Mutating a minibinder against an HTH hxlR-type protein

The target is an HTH hxlR-type domain-containing protein from Candidatus Bathyarchaeota.

Target sequence: MTPKELKEDLKNLEDNFNFIFQKWSLEILYTLLLKNTAGFGDIKKILEVNSRTLSDKLKMLAKHNYITRKVDSGPPLRVEYSLTRKGKDTVLLALPLLYYSTSV

Starting binder sequence: SKEKLFNDVKTLAFLVNKKLSKYRDQGKTVEELKEFAYEQSEEITRLYFKENGVKDQDYINEVINIVKELIPQEIDLLDFFDKNQ

The predicted pose of the binder on its target:
């Protein structure tokens, strides 16, 4: 790895850190890790988060490629969320890291 | 400070994981991924602190050791969830 590559990676990482460690971001990712796929209502019930907050967070997570939103157009219409590879890698690294932070 | 240590460890763990993610796409075994992770943890951490003017080897080694502990846990978790999903 070159110094130029390090600088670029750090810049991209800093942009994601401010978002991913905001309230609800990791909780949503963890929910999807455990359920594999879930609809809006299921996530809302599990996390006990209001609809506007959940909608805003899901939109931002999808925009930054942590989750995918899939519309099943069959009867009835269903919207399902699931982790991207980036989302799965992120939450699976964040868990041991957070465990470490509680032990120091 | 504990806050500085945690922030450095967090940054370096994610940098190593990004490098590991690209390497994982090449069909590597868990053992190959862990070996690569050990090498990258040391290489990336030393470069990071060199570029930031940090020369405290005891601190640098402490960060390296923590990152070397964290990344294999993520590798094992990912392998587990891939087999059960």
């Amino acid at each position: 790895m070159t110094p130029k590559e390090l600088k670029e990676d750090l810049k991209n990482l800093e942009d994601n850190f401010n978002f991913i460690f905001q309230k609800w971001s990791l909780e949503i990712l963890y929910t999807l890790l455990l359920k594999n796929t879930a609809g809006f209502g299921d996530i809302k019930k599990i996390l006990e988060v209001n609809s506007r907050t959940l909608s805003d967070k899901l939109k931002m997570l999808a925009k930054h490629n942590y989750i995918t939103r899939k519309v099943d157009s069959g009867p009835p219409l269903r919207v399902e969320y699931s982790l991207t590879r980036k989302g799965k890698d992120t939450v699976l690294l964040a868990l041991p890291l957070l465990y470490y932070s509680t032990s120091v | 400070s504990k806050e500085k240590l945690f922030n450095d460890v967090k940054t370096l763990a994610f940098l190593v994981n990004k490098k590991l993610s690209k390497y994982r796409d090449q069909g590597k075994t868990v053992e190959e991924l862990k070996e690569f992770a050990y090498e990258q943890s040391e290489e990336i951490t030393r470069l990071y602190f060199k570029e930031n003017g940090v020369k405290d080897q005891d601190y640098i080694n402490e960060v390296i050791n923590i990152v070397k502990e964290l990344i294999p846990q993520e590798i094992d978790l990912l392998d587990f969830f891939d087999k059960n999903q």

All structures here are computed, and every effect on binding is a prediction drawn from them, not a measurement.

Once the variant with glutamine in place of Asn17 is adopted, the binder is predicted to hold the target far more tightly. Asparagine, on the binder's first helix, only rests against target Leu93. Glutamine keeps that contact, lies against target Asp89 and hydrogen-bonds to its backbone. The extra methylene probably gives the amide the reach it needs. This variant becomes the running best.

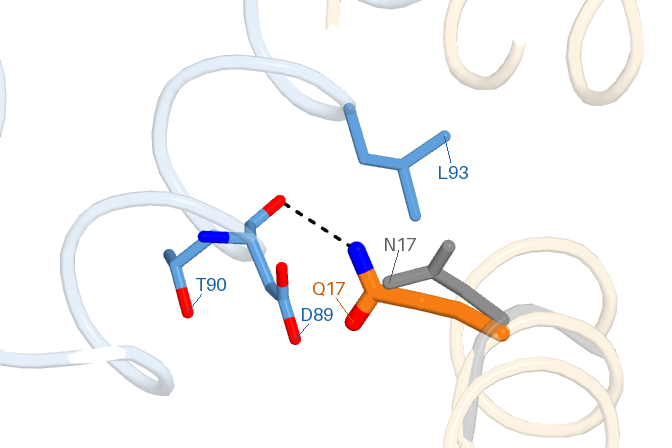
Glutamine (orange) in place of binder Asn17 (gray), with target Asp89, Thr90 and Leu93 (blue). Each close-up shows one of several predicted models, with close polar atoms joined by dashes; a bond that most other predictions lack is treated as absent in the text.

If glutamate is engineered in place of Leu47, the target is expected to find the binder a far looser partner. The leucine, on the second helix, sits against target Met1, Pro3 and Leu6. With glutamate the complex cannot be modelled reliably, so there are no new contacts to read. A carboxylate is presumably too costly to bury in that greasy patch. Leu47 stays.

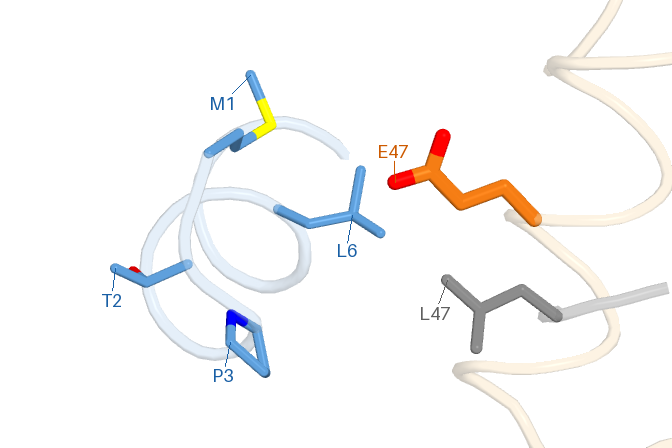
Glutamate in place of binder Leu47, with target Met1, Thr2, Pro3 and Leu6.

Predicted affinity with glutamate in place of Gln57 and tyrosine in place of Glu74 stands above that of the running best. Both lie on the third helix, but position 57 has no lasting hold on the target with either residue. Glu74 lies against target Leu92 and Leu93, with its negative charge close to target Asp89. Tyrosine removes that repulsion and lays its ring against the same residues. That is the likelier source of the gain, though this variant cannot separate the mutations. Both are carried forward.

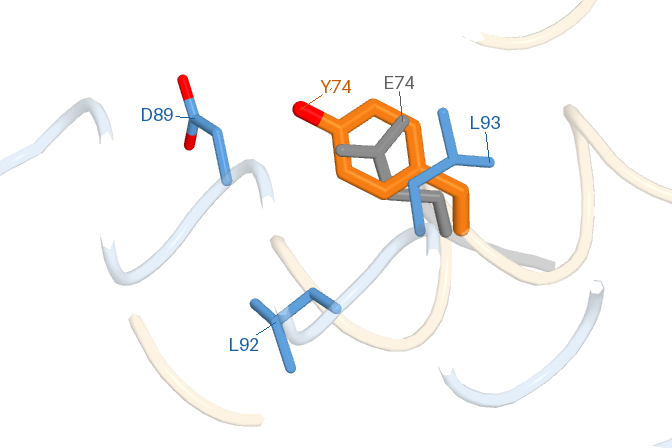
Tyrosine in place of binder Glu74, with target Asp89, Leu92 and Leu93.

Isoleucine in place of Leu78 seems, in the prediction, not to matter for binding. The leucine, on the third helix, touches target Leu92, and its isomer does the same while also reaching target Asp89. Hydrophobic bulk is conserved, and the added contact apparently earns little. The running best keeps leucine.

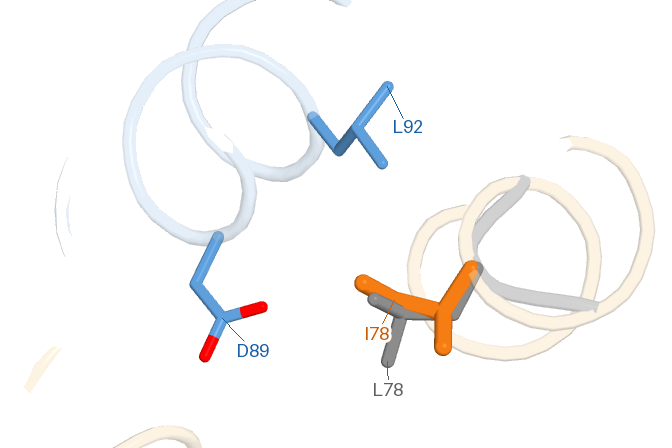
Isoleucine in place of binder Leu78, with target Asp89 and Leu92.

With histidine in place of Gln85, the binder is predicted to bind about as before. This C-terminal residue only grazes target Asn36 and Lys88, and histidine grazes just Asn36. There seems little to win or lose at this edge of the interface, and glutamine remains.

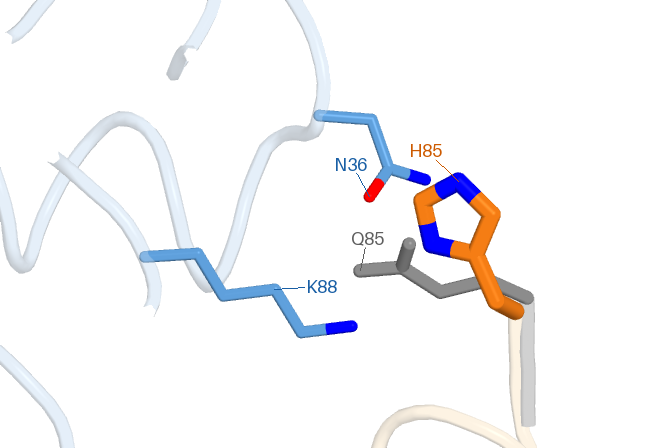
Histidine in place of binder Gln85, with target Asn36 and Lys88.

If histidine goes in place of Gln17 and lysine in place of Arg46, the target should find the binder a far looser partner, by prediction. Neither residue at position 46, on the second helix, engages the target consistently. His17 still lies against target Asp89 and Leu93 but lacks the backbone hydrogen bond, and fresh contacts from binder Ala13 and Phe14 to target Leu97 do not compensate. The mutations come together, but I suspect the lost bond, which Asn17 also lacks. Neither is kept.

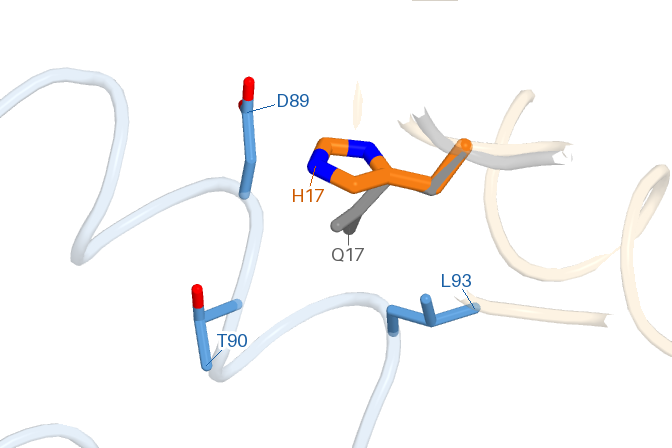
Histidine in place of binder Gln17, with target Asp89, Thr90 and Leu93.

Computed affinity with glutamate in place of Phe14 and tryptophan in place of Leu78 falls far below that of the running best. From the first helix, Phe14 nestles among target Leu13, Phe17, Phe21, Thr90 and Leu93. Glutamate retains only Leu13 and Phe17, and brings a charge into a largely nonpolar pocket. Trp78 touches target Leu92 as leucine does, and binder Tyr74 gains a hydrogen bond to target Asp89. The pocket is the likelier trouble, though tryptophan's bulk may contribute. Both mutations are dropped.

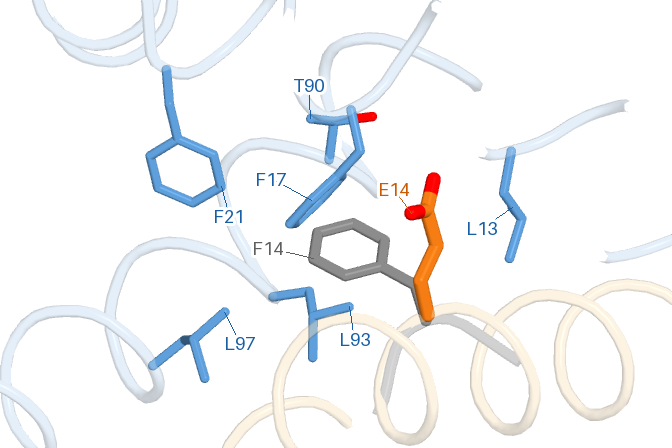
Glutamate in place of binder Phe14, with target Leu13, Phe17, Phe21, Thr90, Leu93 and Leu97.

Valine in place of Glu51 appears to make no real difference to modelled binding. The glutamate, on the second helix, leans on target Pro3 and Leu6, while the shorter valine reaches only Leu6. Binder Glu43 also loses its hydrogen bond to the backbone of target Met1. Neither lost contact seems essential, and the running best is unchanged.

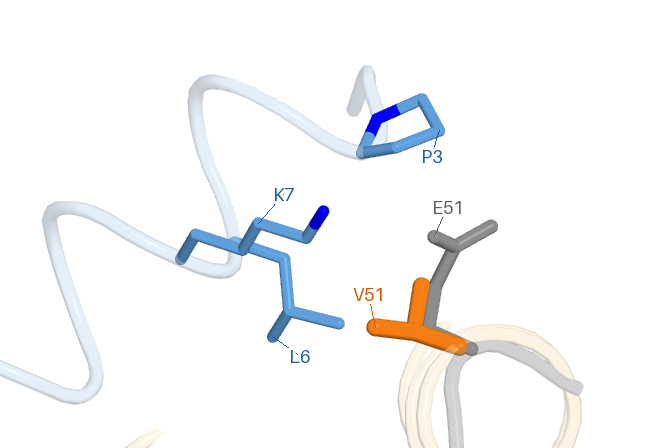
Valine in place of binder Glu51, with target Pro3, Leu6 and Lys7.

Once threonine is put in place of Ile66, the binder is expected to hold the target much as before. Both β-branched side chains meet target Tyr100 from the third helix, and binder Lys2 now touches target Val104. The site apparently tolerates a smaller, more polar residue, but isoleucine stays.

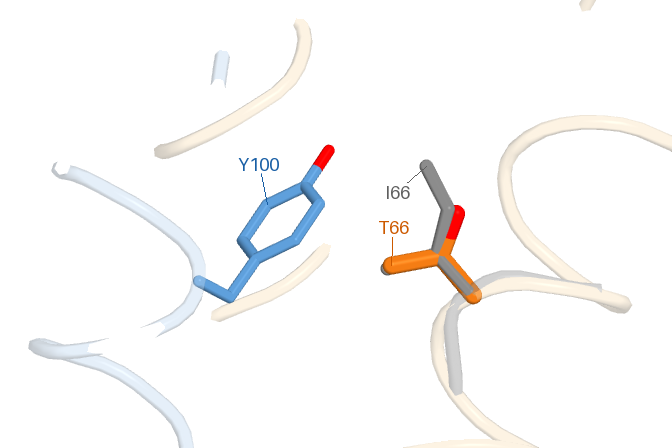
Threonine in place of binder Ile66, with target Tyr100.

Given valine in place of Glu51 and glutamine in place of Glu57, the binder is predicted to be an essentially unchanged partner for the target. Val51 again keeps target Leu6 and gives up Pro3, and position 57 still has no settled contact. Since Val51 alone is neutral, restoring the original Gln57 seems to cost nothing, which points to Tyr74 as the source of the earlier paired gain. The running best retains both glutamates.

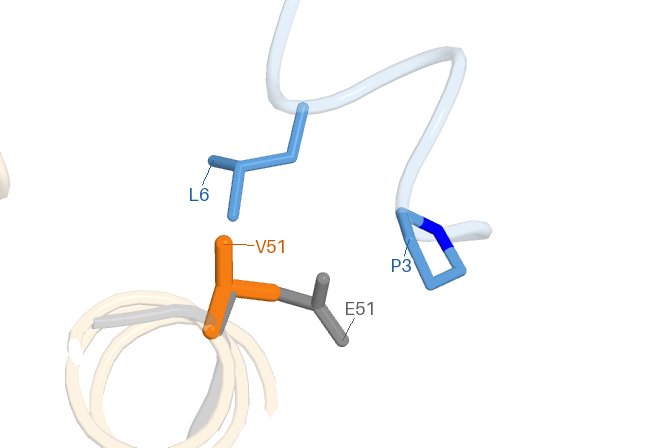
Valine in place of binder Glu51, with target Pro3 and Leu6.

Modelled affinity with leucine in place of Ala13 stands level with that of the running best. Alanine, on the first helix, touches target Leu93. Leucine extends to target Leu97 as well, but binder Leu70 loses its own contact with that residue. This looks like one hydrophobic contact traded for another, and alanine is retained.

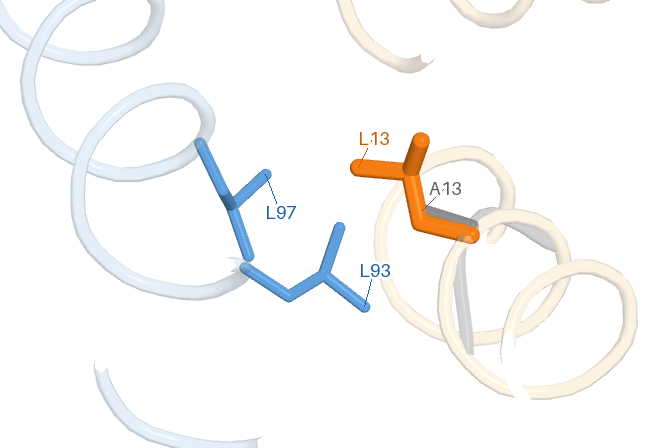
Leucine in place of binder Ala13, with target Leu93 and Leu97.

Leucine in place of Val9 together with isoleucine in place of Lys18 seems to leave predicted binding where it is. Both sit on the first helix. Val9 only skims target Leu97, whereas leucine settles against target Tyr100. Lys18 forms a salt bridge with target Asp9, which isoleucine exchanges for plain contact with Asp9 and Leu13. Binder Phe6 also picks up target Leu98. The added packing may offset the lost ion pair, or neither may matter much. The pair is not kept.

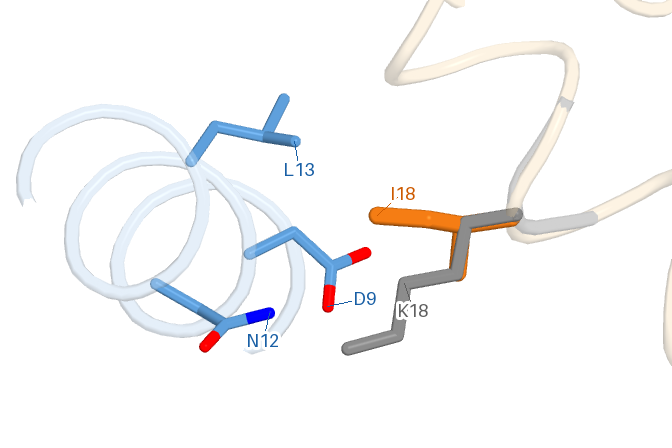
Isoleucine in place of binder Lys18, with target Asp9, Asn12 and Leu13.

With glutamine in place of Leu5 and phenylalanine in place of Leu15, the binder is predicted to bind far more loosely. Both are first-helix positions. Leu5 hardly meets target Tyr100, while glutamine hydrogen-bonds to it. Leu15 fits against target Leu6, Asp9, Leu10 and Leu13, and phenylalanine keeps these and adds Met1. Binder Val9 and Phe14 also gain target Tyr100 and Leu97, respectively. The contacts do not explain the loss. The ring may crowd a site suited to leucine, or Gln5 may weaken the binder's own packing. Both leucines stay.

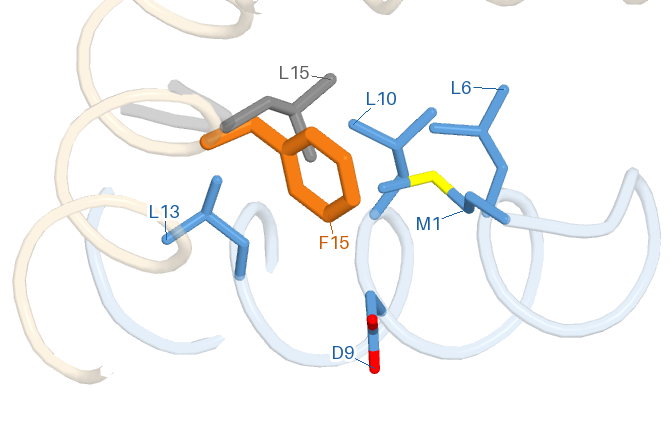
Phenylalanine in place of binder Leu15, with target Met1, Leu6, Asp9, Leu10 and Leu13.

If isoleucine is introduced in place of Leu78 and arginine in place of Gln85, the target is expected to find the binder much the same partner. Ile78 again adds target Asp89 to the contact with Leu92. Arg85 in the binder merely brushes target Asn36, losing glutamine's faint touch on target Lys88. Both positions look permissive, and neither mutation is adopted.

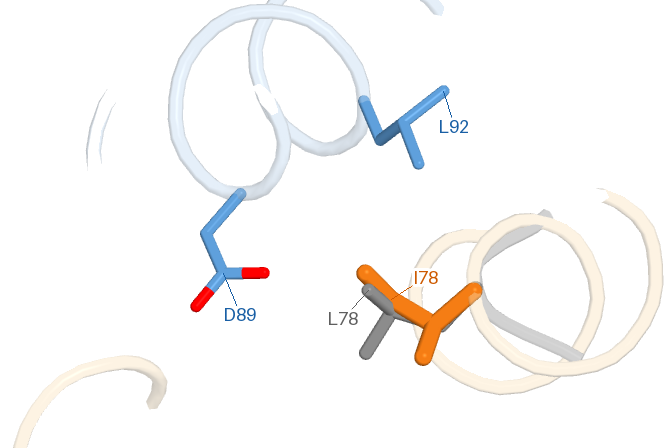
Isoleucine in place of binder Leu78, with target Asp89 and Leu92.

Predicted affinity with leucine in place of Phe14 stands below that of the running best. Leucine holds on to target Leu13, Phe17 and Leu93 but no longer reaches Phe21 or Thr90. Binder Phe6 and Leu70 both lose target Leu97, although binder Leu77 gains target Leu95. This lone mutation suggests that hydrophobicity is not enough here, and that the pocket needs the ring's size and shape. Phe14 is kept.

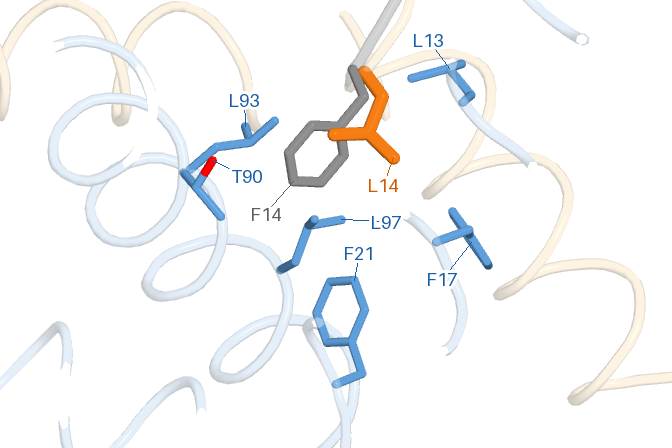
Leucine in place of binder Phe14, with target Leu13, Phe17, Phe21, Thr90, Leu93 and Leu97.

Glutamate in place of Asp82 seems not to affect computed binding. The aspartate, late in the third helix, forms a salt bridge with target Lys88, while the longer glutamate finds no stable partner. Such peripheral ion pairs compete with water and are often worth little, which may be the case here. Aspartate remains.

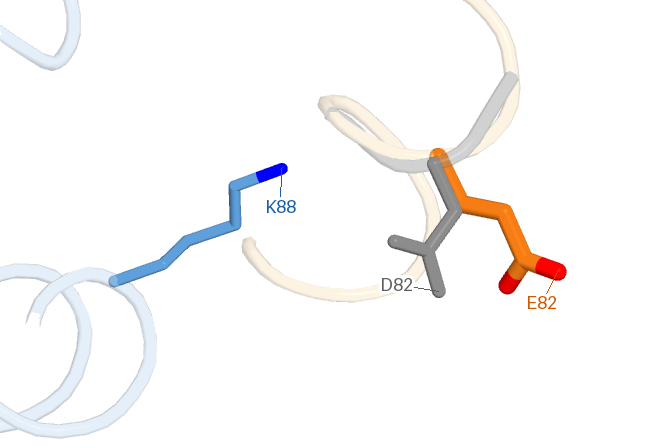
Glutamate in place of binder Asp82, with target Lys88.

Once glutamate stands in place of Phe81, the binder is predicted to bind about as tightly as before. The neighbouring third-helix ring lies against target Leu33 and Leu92. Glutamate keeps Leu92 and exchanges Leu33 for target Lys88, while binder Asp82 loses its salt bridge. Unlike Phe14, this phenylalanine looks dispensable, perhaps because a charge here can stay solvated beside the lysine. The mutation is not carried forward.

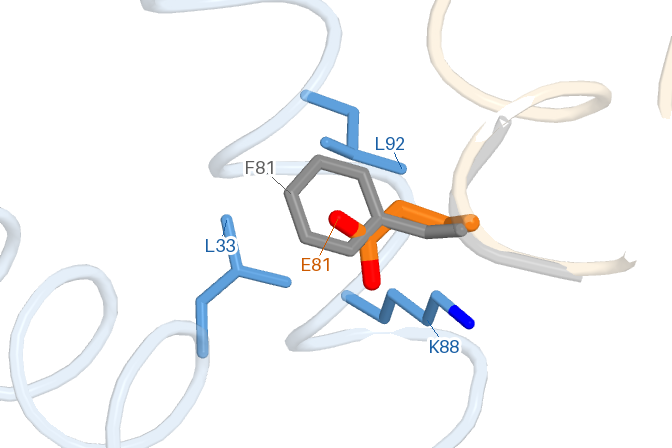
Glutamate in place of binder Phe81, with target Leu33, Lys88 and Leu92.

If isoleucine goes in place of Lys18 and glutamate in place of Asp82, the target is again predicted to find the binder an unchanged partner. Ile18 lies against target Asp9 and Leu13, and Glu82 scarcely reaches target Lys88. Both original salt bridges are gone at no evident cost, so neither seems to anchor the complex. The running best stands.

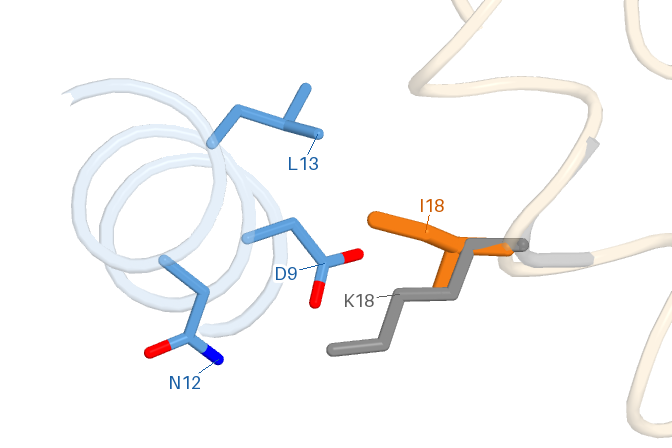
Isoleucine in place of binder Lys18, with target Asp9, Asn12 and Leu13.

The best design overall carries glutamine in place of Asn17, glutamate in place of Gln57 and tyrosine in place of Glu74. It is predicted to bind far better than the starting binder, and its interface is modelled with confidence.

Final binder sequence: SKEKLFNDVKTLAFLVQKKLSKYRDQGKTVEELKEFAYEQSEEITRLYFKENGVKDEDYINEVINIVKELIPQYIDLLDFFDKNQ

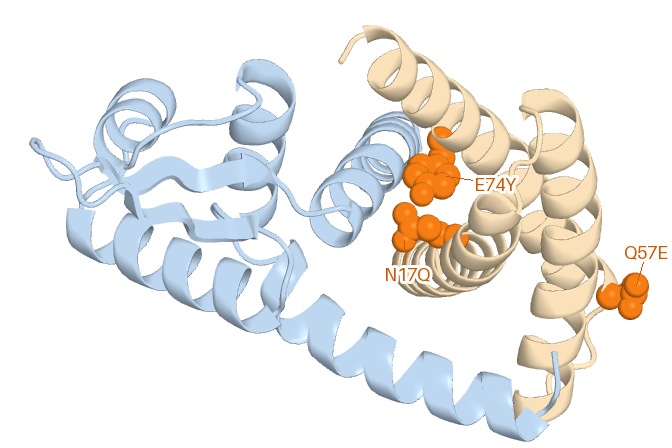
The whole final complex, with the target in pale blue, the binder in pale orange and the side chains that differ from the start as orange spheres.

For this target, the predictions favor well-fitted hydrophobic side chains supported by a well-placed polar one. They favor an aromatic ring at binder position 14, filling the pocket of target Leu13, Phe17, Phe21, Thr90 and Leu93, and leucine at binder position 47, against target Met1, Pro3 and Leu6. Leucine is also the safer choice at binder position 15, although its only replacement comes with a second mutation. Around target Asp89, they favor glutamine at binder position 17 to reach the backbone and, by inference, an uncharged ring such as tyrosine at binder position 74 to cover target Leu92 and Leu93.

Binder positions 9, 13, 18, 51, 57, 66, 78, 81, 82 and 85 each tolerate a change without a predicted gain, and the salt bridges to target Asp9 and Lys88 appear optional. What the predictions suggest avoiding is a charge in the hydrophobic sites at binder positions 14 and 47, a smaller side chain at 14, an acid at 74, and any residue at 17 that misses the backbone hydrogen bond. Extra contacts alone are no guarantee of tighter predicted binding.